The target is HicB-like antitoxin of toxin-antitoxin system domain-containing protein.

Target sequence: MEQRTFTVILQPETDPEFNGYYNAIVPALPGCFSYGANKEEALSNIKEAITVYLEDLESHGEPIPPDTVEQVKVAV

Starting minibinder sequence: MTKEEVIRKLNRVLILLAREIQRGEMTVEEAMEVIEDAKDAVENMLVDGDFDKEDEEEIIKFAEYAAKMQNKVLKQLEKAIDEQ

Backbone model:
Amino acid sequence: MEQRTFTVILQPETDPEFNGYYNAIVPALPGCFSYGANKEEALSNIKEAITVYLEDLESHGEPIPPDTVEQVKVAV
Amino acid sequence: MTKEEVIRKLNRVLILLAREIQRGEMTVEEAMEVIEDAKDAVENMLVDGDFDKEDEEEIIKFAEYAAKMQNKVLKQLEKAIDEQ
Repeated sequence: MEQRTFTVILQPETDPEFNGYYNAIVPALPGCFSYGANKEEALSNIKEAITVYLEDLESHGEPIPPDTVEQVKVAV
Repeated sequence: MTKEEVIRKLNRVLILLAREIQRGEMTVEEAMEVIEDAKDAVENMLVDGDFDKEDEEEIIKFAEYAAKMQNKVLKQLEKAIDEQ
């Protein structure tokens, strides 16, 4: 079984009406978002979202983008 | 059907809408209407389903949040496509 790794950016919601909510985005996959009422749910939902996104890409013969996110160190 | 399955179905619809926009098969305005229809469909599932009140409230609140955030996503996709 081949697995792929994607970077996920998890952002907490600051609106008091949605306290505890998170959104998740995948920089390599534009439009691939998910949400959750807690951190664990958002992470679980983004895995499913990535799966659906990749299945749609493959069904339309589109290439899967590489995960090209980089980390840098800066002095502060 | 469980709360998690309702949420999963909604999330699947939202991802596929974003993909249709990227392929040029749907406009953002059309997708925003589909999102509102999906919210209504979720509410109808709650009327027909066997959920307790706490789960109903969580599902409704999740759908409201997801629709709000997805509208922002769709507008960002529209901007990126226009720059191609």

All structures and outcomes here come from computing and comparing interfaces, not from measurement.

Binder L16 rests against target V52 and D56, and binder L77 against target P30 and G31. Would you expect L16Y with L77Y to loosen the binder's hold?

Yes, the predicted hold loosens, so the starting design remains the template, the best design so far. Y16 finds no lasting contact, and Y77 only grazes P30 and G31. One or both rings may be too bulky for surfaces that suit leucine.

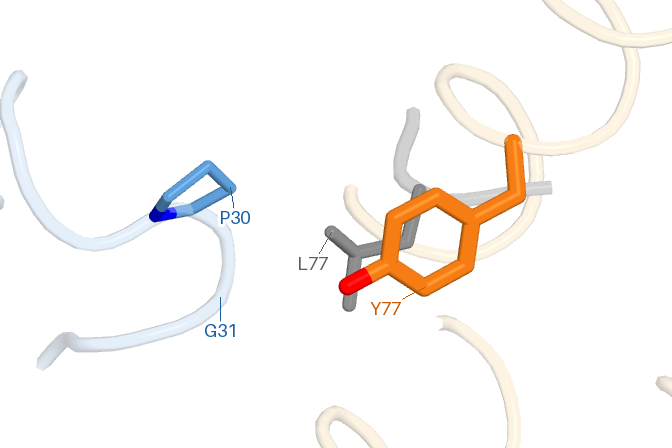
L77Y beside target P30 and G31, with the old side chain gray, the new one orange and target residues blue. Here and below, any dashes link polar atoms that lie close in one sampled model; the text counts only contacts that most of the models share.

Binder R8 lies against target E48, while binder L14 only brushes target Y35. Does R8M with L14P send binding up, send it down, or leave it flat?

Flat, by prediction, and the template stays. M8 loses E48, while P14 meets target F33 and binder N11 gains a hydrogen bond to target S34. Proline usually strains a helix, but gains and losses may cancel here.

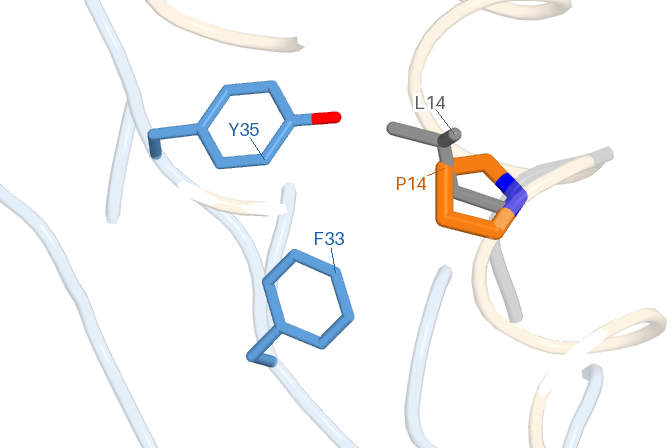
L14P with target F33 and Y35.

Binder N11 scarcely reaches target S34 and N45, and binder F62 leans on target Y35. Is a mutant with N11V and F62T worth pursuing?

Yes, it is predicted to bind better and becomes the template. V11 nestles against target Y35, N45 and A49, with a backbone hydrogen bond to Y35. T62 hydrogen-bonds to target Y21, and binder R12 gains a salt bridge to target E48. Valine plausibly suits this partly nonpolar patch better than asparagine, though either substitution could be responsible.

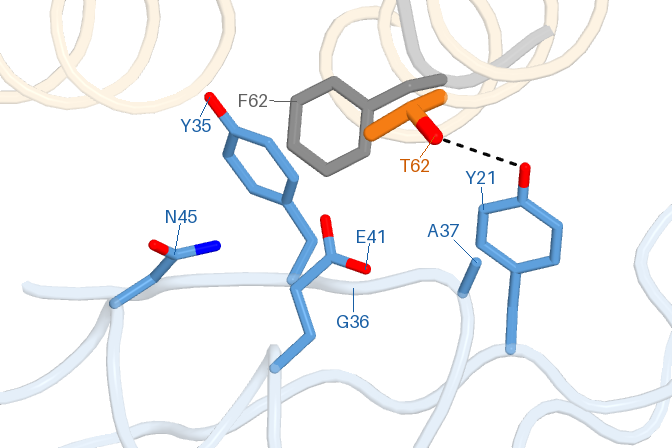
F62T with target Y21, Y35, G36 and their neighbors.

Binder Y65 hydrogen-bonds to target E13 and N23 amid several aromatic rings, while binder L17 and M32 have no regular target partner. Are L17A, M32E and Y65F together expected to increase affinity?

No, a decrease is expected. F65 keeps its aromatic neighbors but lacks the hydroxyl for either hydrogen bond. That may be the cost, although the other substitutions could also unsettle the binder's fold.

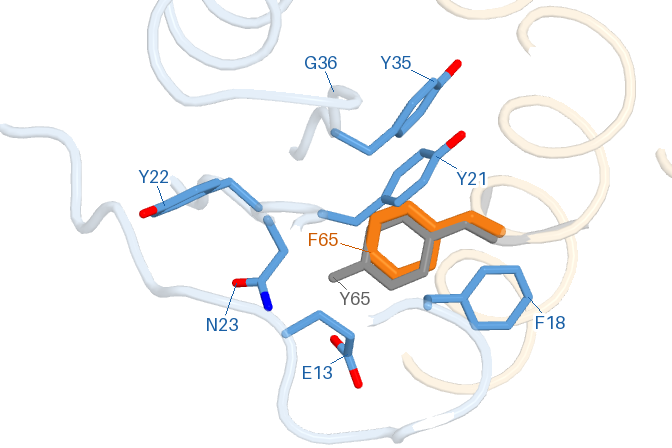
Y65F among target residues including E13, F18, Y21, N23 and Y35.

Binder V11 contacts target Y35, N45 and A49, binder T62 bonds to target Y21, and binder M69 touches target N23 and F33. Do V11N, T62F and M69R make a stronger binder than the template, or a weaker one?

A weaker one, as modelled. R69 forms a salt bridge with target E13, but N11 makes only glancing contact and F62 loses the bonds to Y21. The new charge pair apparently cannot make up for undoing the earlier substitutions.

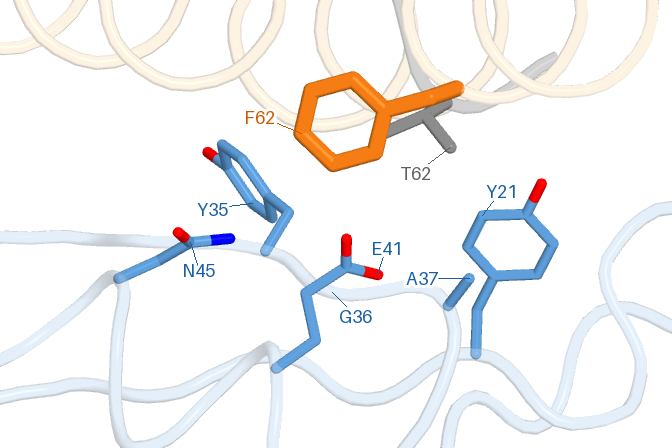
T62F with target Y21, Y35, G36 and their neighbors.

Binder V73 sits against target G31 and F33. Would you expect V73N to loosen the hold?

No, the predicted hold tightens, and this mutant becomes the template. N73 stays against F33 and adds a hydrogen bond to target Y35, although binder V11 loses its contacts with that tyrosine. The substitution stands alone, so the gain is its own, probably because the amide gives Y35 a polar partner.

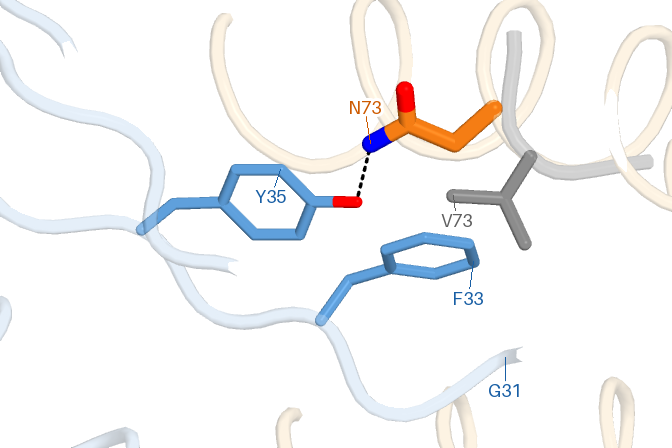
V73N with target G31, F33 and Y35.

Binder K3 pairs with target E41, binder V11 touches target N45, E48 and A49, and binder R19 forms salt bridges with target D56 and E62. Is binding up, down or flat with K3H, V11W and R19H?

Sharply down in the prediction. W11 reaches target F33 and S34, and H19 hydrogen-bonds to D56, but the salt bridges from positions 3 and 19 vanish. Binder I15 also loses target C32 and V52. Mostly neutral histidine probably serves these acids poorly, and tryptophan may displace its neighbors.

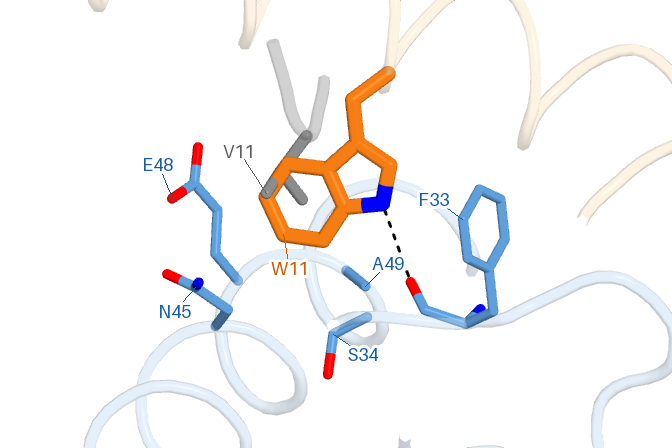
V11W with target F33, S34, N45, E48 and A49.

Binder K61 lies along target F18 and Y21 and hydrogen-bonds to the backbone of target E17. Is K61R worth pursuing?

Not for binding, which is predicted to be about the same, so lysine stays. R61 makes the same contacts, suggesting that either long, positive side chain can do the job.

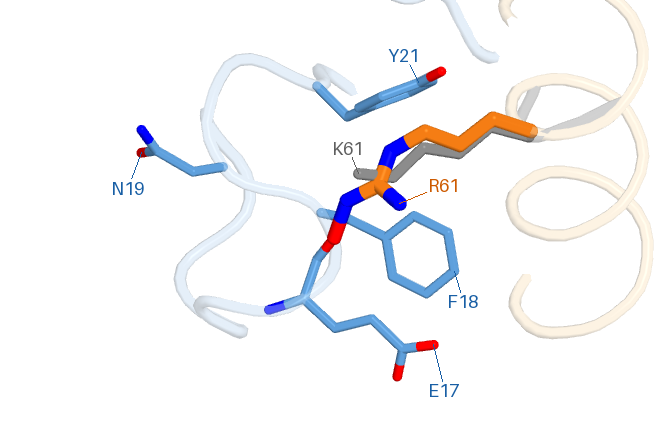
K61R with target E17, F18, N19 and Y21.

Binder R8 touches target E48, binder V11 meets target N45, E48 and A49, and binder Q70 hydrogen-bonds to target Y35. Should R8H, V11H and Q70L increase affinity?

No, a large decrease is expected. H11 gains a hydrogen bond to Y35 but leaves E48 and A49, H8 falls out of contact, and L70 merely skims target F33. Losing both valine's fit and glutamine's bonds could explain the drop.

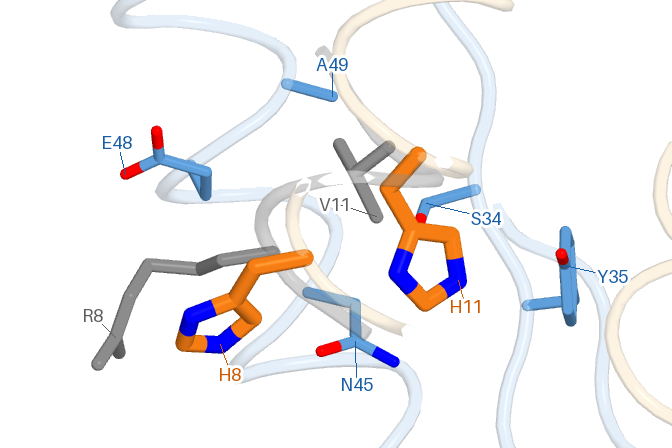
V11H and R8H with target S34, Y35, N45, E48 and A49.

In the current template, binder L14 rests on target Y35. Is the L14Y mutant a stronger binder or a weaker one?

Neither: its computed binding is about equal, and leucine stays. Y14 hardly engages Y35. Binder R12 gains a salt bridge to target E48 as binder K3 loses one to target E41, perhaps an even trade.

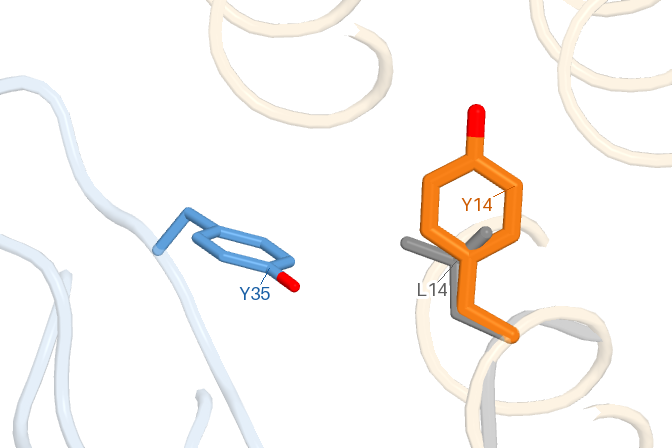
L14Y with target Y35.

Binder I15 fits among target C32, A49, V52 and Y53, binder R12 also touches V52, and binder K3 pairs with target E41. Would you expect K3N, R12V and I15M to loosen the hold?

Yes, the modelled hold loosens greatly. V12 touches target E48 and V52, but M15 loses C32 and N3 has no salt bridge. Flexible methionine may fill the hydrophobic patch less well than branched isoleucine, and removing two positive charges near an acidic surface may add to the loss.

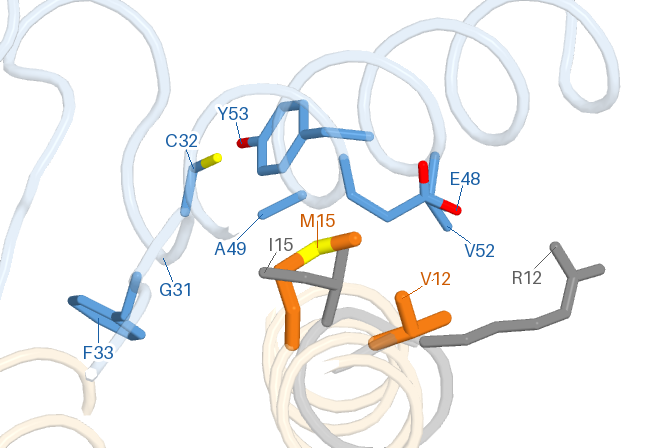
I15M and R12V with target residues including C32, E48, A49, V52 and Y53.

Binder I15 occupies that hydrophobic patch, while binder R19 lies over target Y53 and L57 and pairs with target D56 and E62. Up, down or flat: where do I15F and R19M take binding?

Far down, by prediction. F15 trades target A49 for G31, and M19 loses L57 and both salt bridges. The missing charge is a likely cause, though the larger ring may also fit poorly.

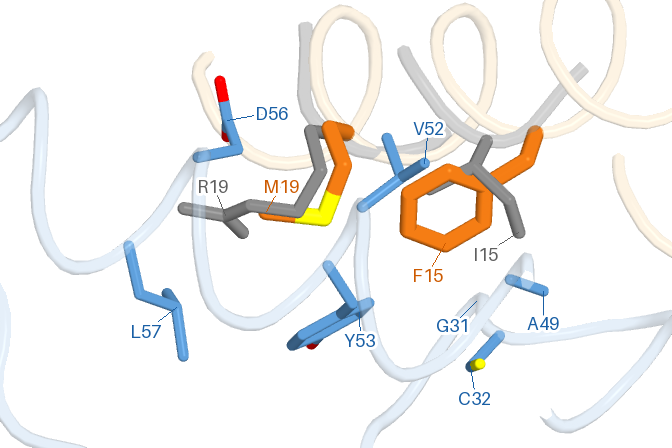
I15F and R19M with target residues including C32, A49, Y53, D56 and L57.

Binder Y65 hydrogen-bonds to target E13, binder M69 touches target Y35, and binder N73 hydrogen-bonds to that same tyrosine. Is a mutant with Y65F, M69N and N73V worth pursuing?

No, it is predicted to bind worse. All three new side chains still touch the target, but the hydrogen bonds from positions 65 and 73 are gone. Nonpolar contact alone seems not to replace them.

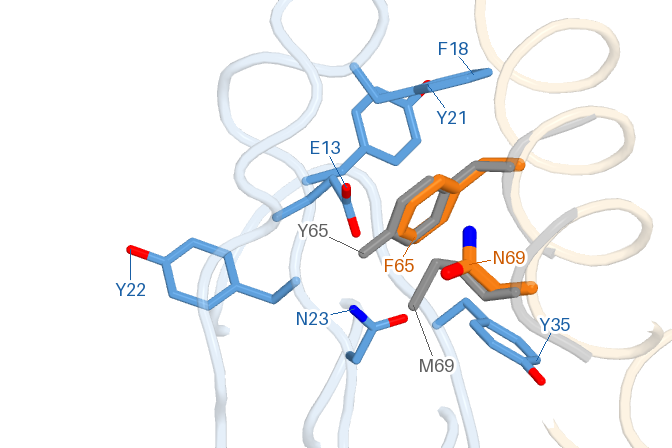
Y65F and M69N with target residues including E13, F18, N23 and Y35.

Binder Q22 hydrogen-bonds to target Y53 and the backbone of target P30. Is Q22E expected to increase affinity?

No, little change is expected, and glutamine stays. E22 keeps the bond to Y53, while its backbone partner becomes target G31. A similar shape with comparable bonding appears to suffice.

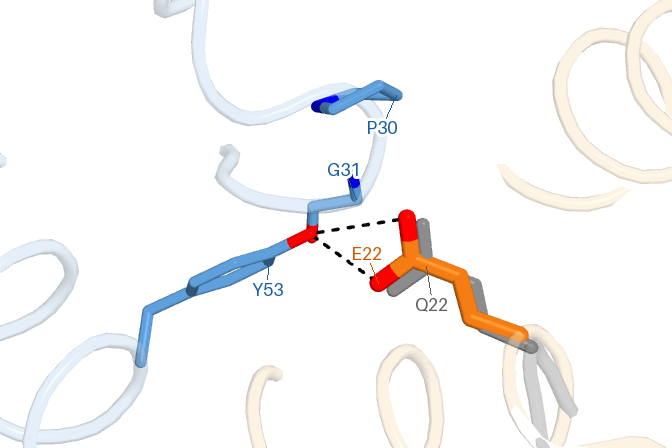
Q22E with target P30, G31 and Y53.

Binder R8 touches target E48, and binder T62 and Y65 hydrogen-bond to target Y21 and E13, respectively. Do R8K, T62F and Y65H give a stronger binder or a weaker one?

A stronger one in the prediction, and it becomes the template. K8 keeps E48, F62 settles on target Y35 and G36, and H65 preserves the bond to E13 and most aromatic contacts. Binder R12 regains its salt bridge to E48. Histidine plausibly works by being both a ring and a hydrogen-bond partner, but no single substitution can take the credit, and T62F also appears in an earlier mutant that fared worse.

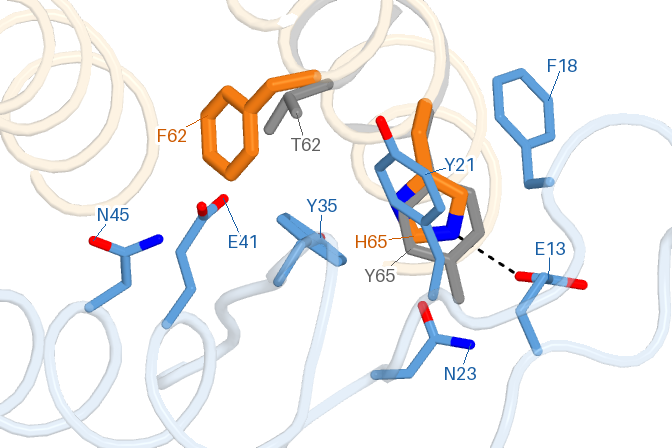
Y65H and T62F with target residues including E13, F18, Y21 and Y35.

Binder A66 sits directly against target Y35. Would you expect A66W to loosen the hold?

Yes, the predicted hold is much looser. W66 still touches Y35, but binder Q70 loses its backbone hydrogen bond with that residue, and binder F62 and M69 lose target G36 and N23, respectively. The large ring probably crowds a spot sized for a methyl group.

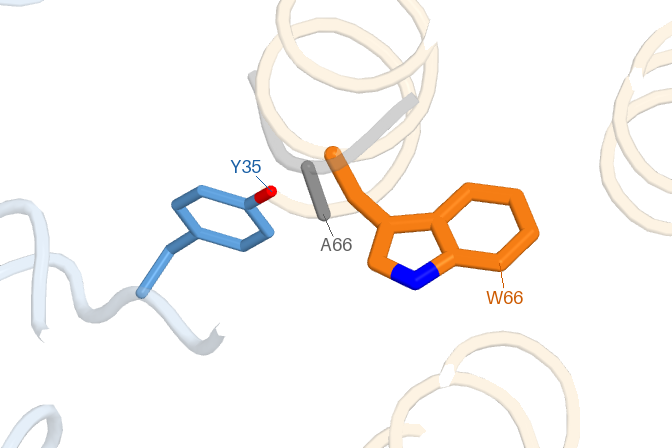
A66W with target Y35.

Binder V11 contacts target N45, E48 and A49, while binder H65 and N73 hydrogen-bond to target E13 and Y35, respectively. Is binding up, down or flat with V11R, H65F and N73V?

Steeply down, as computed. R11 gains a hydrogen bond to N45 and a salt bridge to E48, but binder R12 switches from E48 to target E55, and positions 65 and 73 lose their hydrogen bonds. Those losses, perhaps with excess bulk at position 11, seem to outweigh the gains.

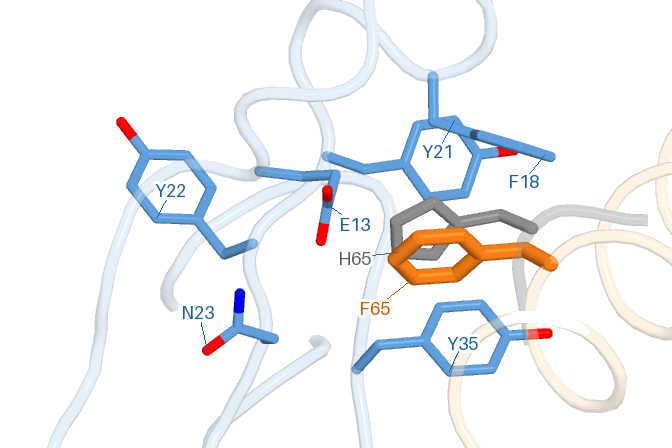
H65F with target residues including E13, F18, Y21 and Y35.

Binder R19 pairs with target D56 and E62, while binder E64 touches target F18 close to the like-charged target E17. Is R19E with E64D worth pursuing?

No, it is predicted to bind far worse. D64 keeps F18 and escapes E17, but E19 loses both salt bridges and places a negative charge beside D56. That reversal probably overwhelms any relief at position 64.

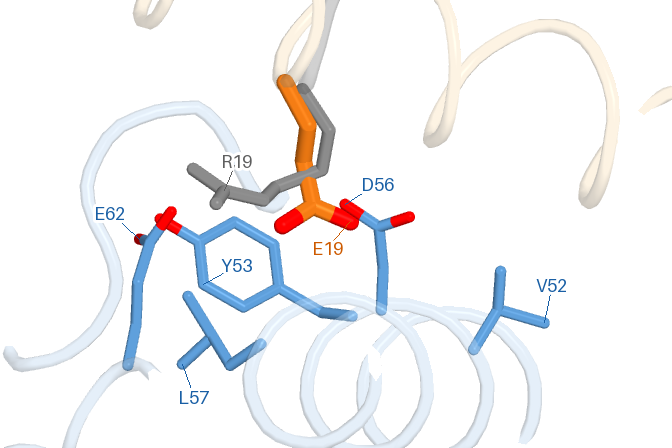
R19E with target V52, Y53, D56, L57 and E62.

Binder I15 fits among target C32, A49, V52 and Y53, binder R23 pairs with target D56 and touches target H60, and binder H65 bonds to target E13. Are I15Y, R23D and H65L expected to increase affinity?

No, a large decrease is expected. The mutant cannot be placed reliably on the target, so there are no contacts to explain the result. Crowding at position 15, repulsion at 23 and a lost hydrogen bond at 65 are all possible.

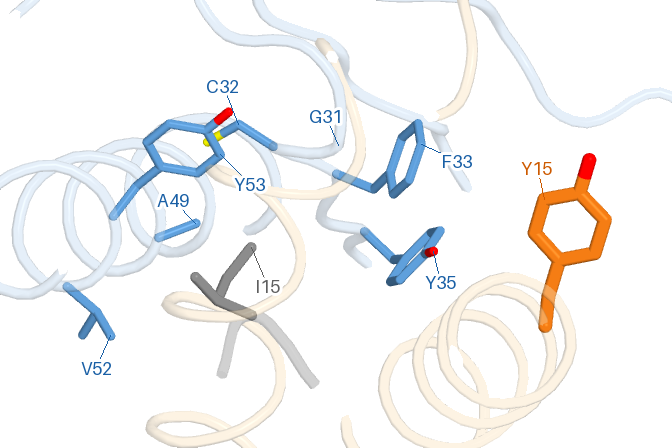
I15Y laid onto the template's pose, with target residues including C32, A49, V52 and Y53.

Which design comes out best overall?

It is the last template, which differs from the start by R8K, N11V, Y65H and V73N, with position 62 back to phenylalanine. It is predicted to bind far better than the starting design, and its interface is modelled with confidence.

Final sequence: MTKEEVIKKLVRVLILLAREIQRGEMTVEEAMEVIEDAKDAVENMLVDGDFDKEDEEEIIKFAEHAAKMQNKNLKQLEKAIDEQ

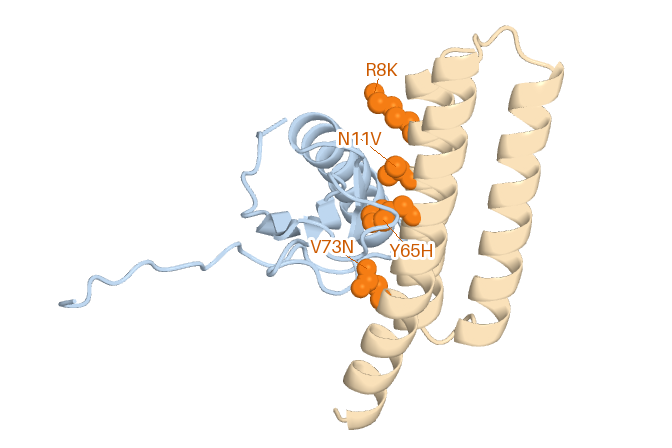
The final complex, with the target pale blue, the binder pale orange and side chains that differ from the start as orange spheres.

What does this target want from a binder?

On the binder's first helix, the predictions favor branched hydrophobic residues, V11 and I15, against the target surface around A49. They also favor positive side chains facing the target's acids: R12 toward E48, R19 toward D56 and E62, and R23 toward D56.

On the third helix, they favor surrounding target Y35 with a small A66 and the hydrogen-bonding amides Q70 and N73. Position 65 does best with a ring that can also bond to target E13, such as histidine or tyrosine. Elsewhere, binder positions 14, 22, 61 and 62 tolerate some variation.

The predictions disfavor bulk at binder positions 11, 15 and 66, loss of the positive charge at 19, and purely nonpolar side chains at 65, 70 and 73. The preferences at 66 and 73 are the firmest, since they rest on single substitutions, while the others are inferred from combined ones.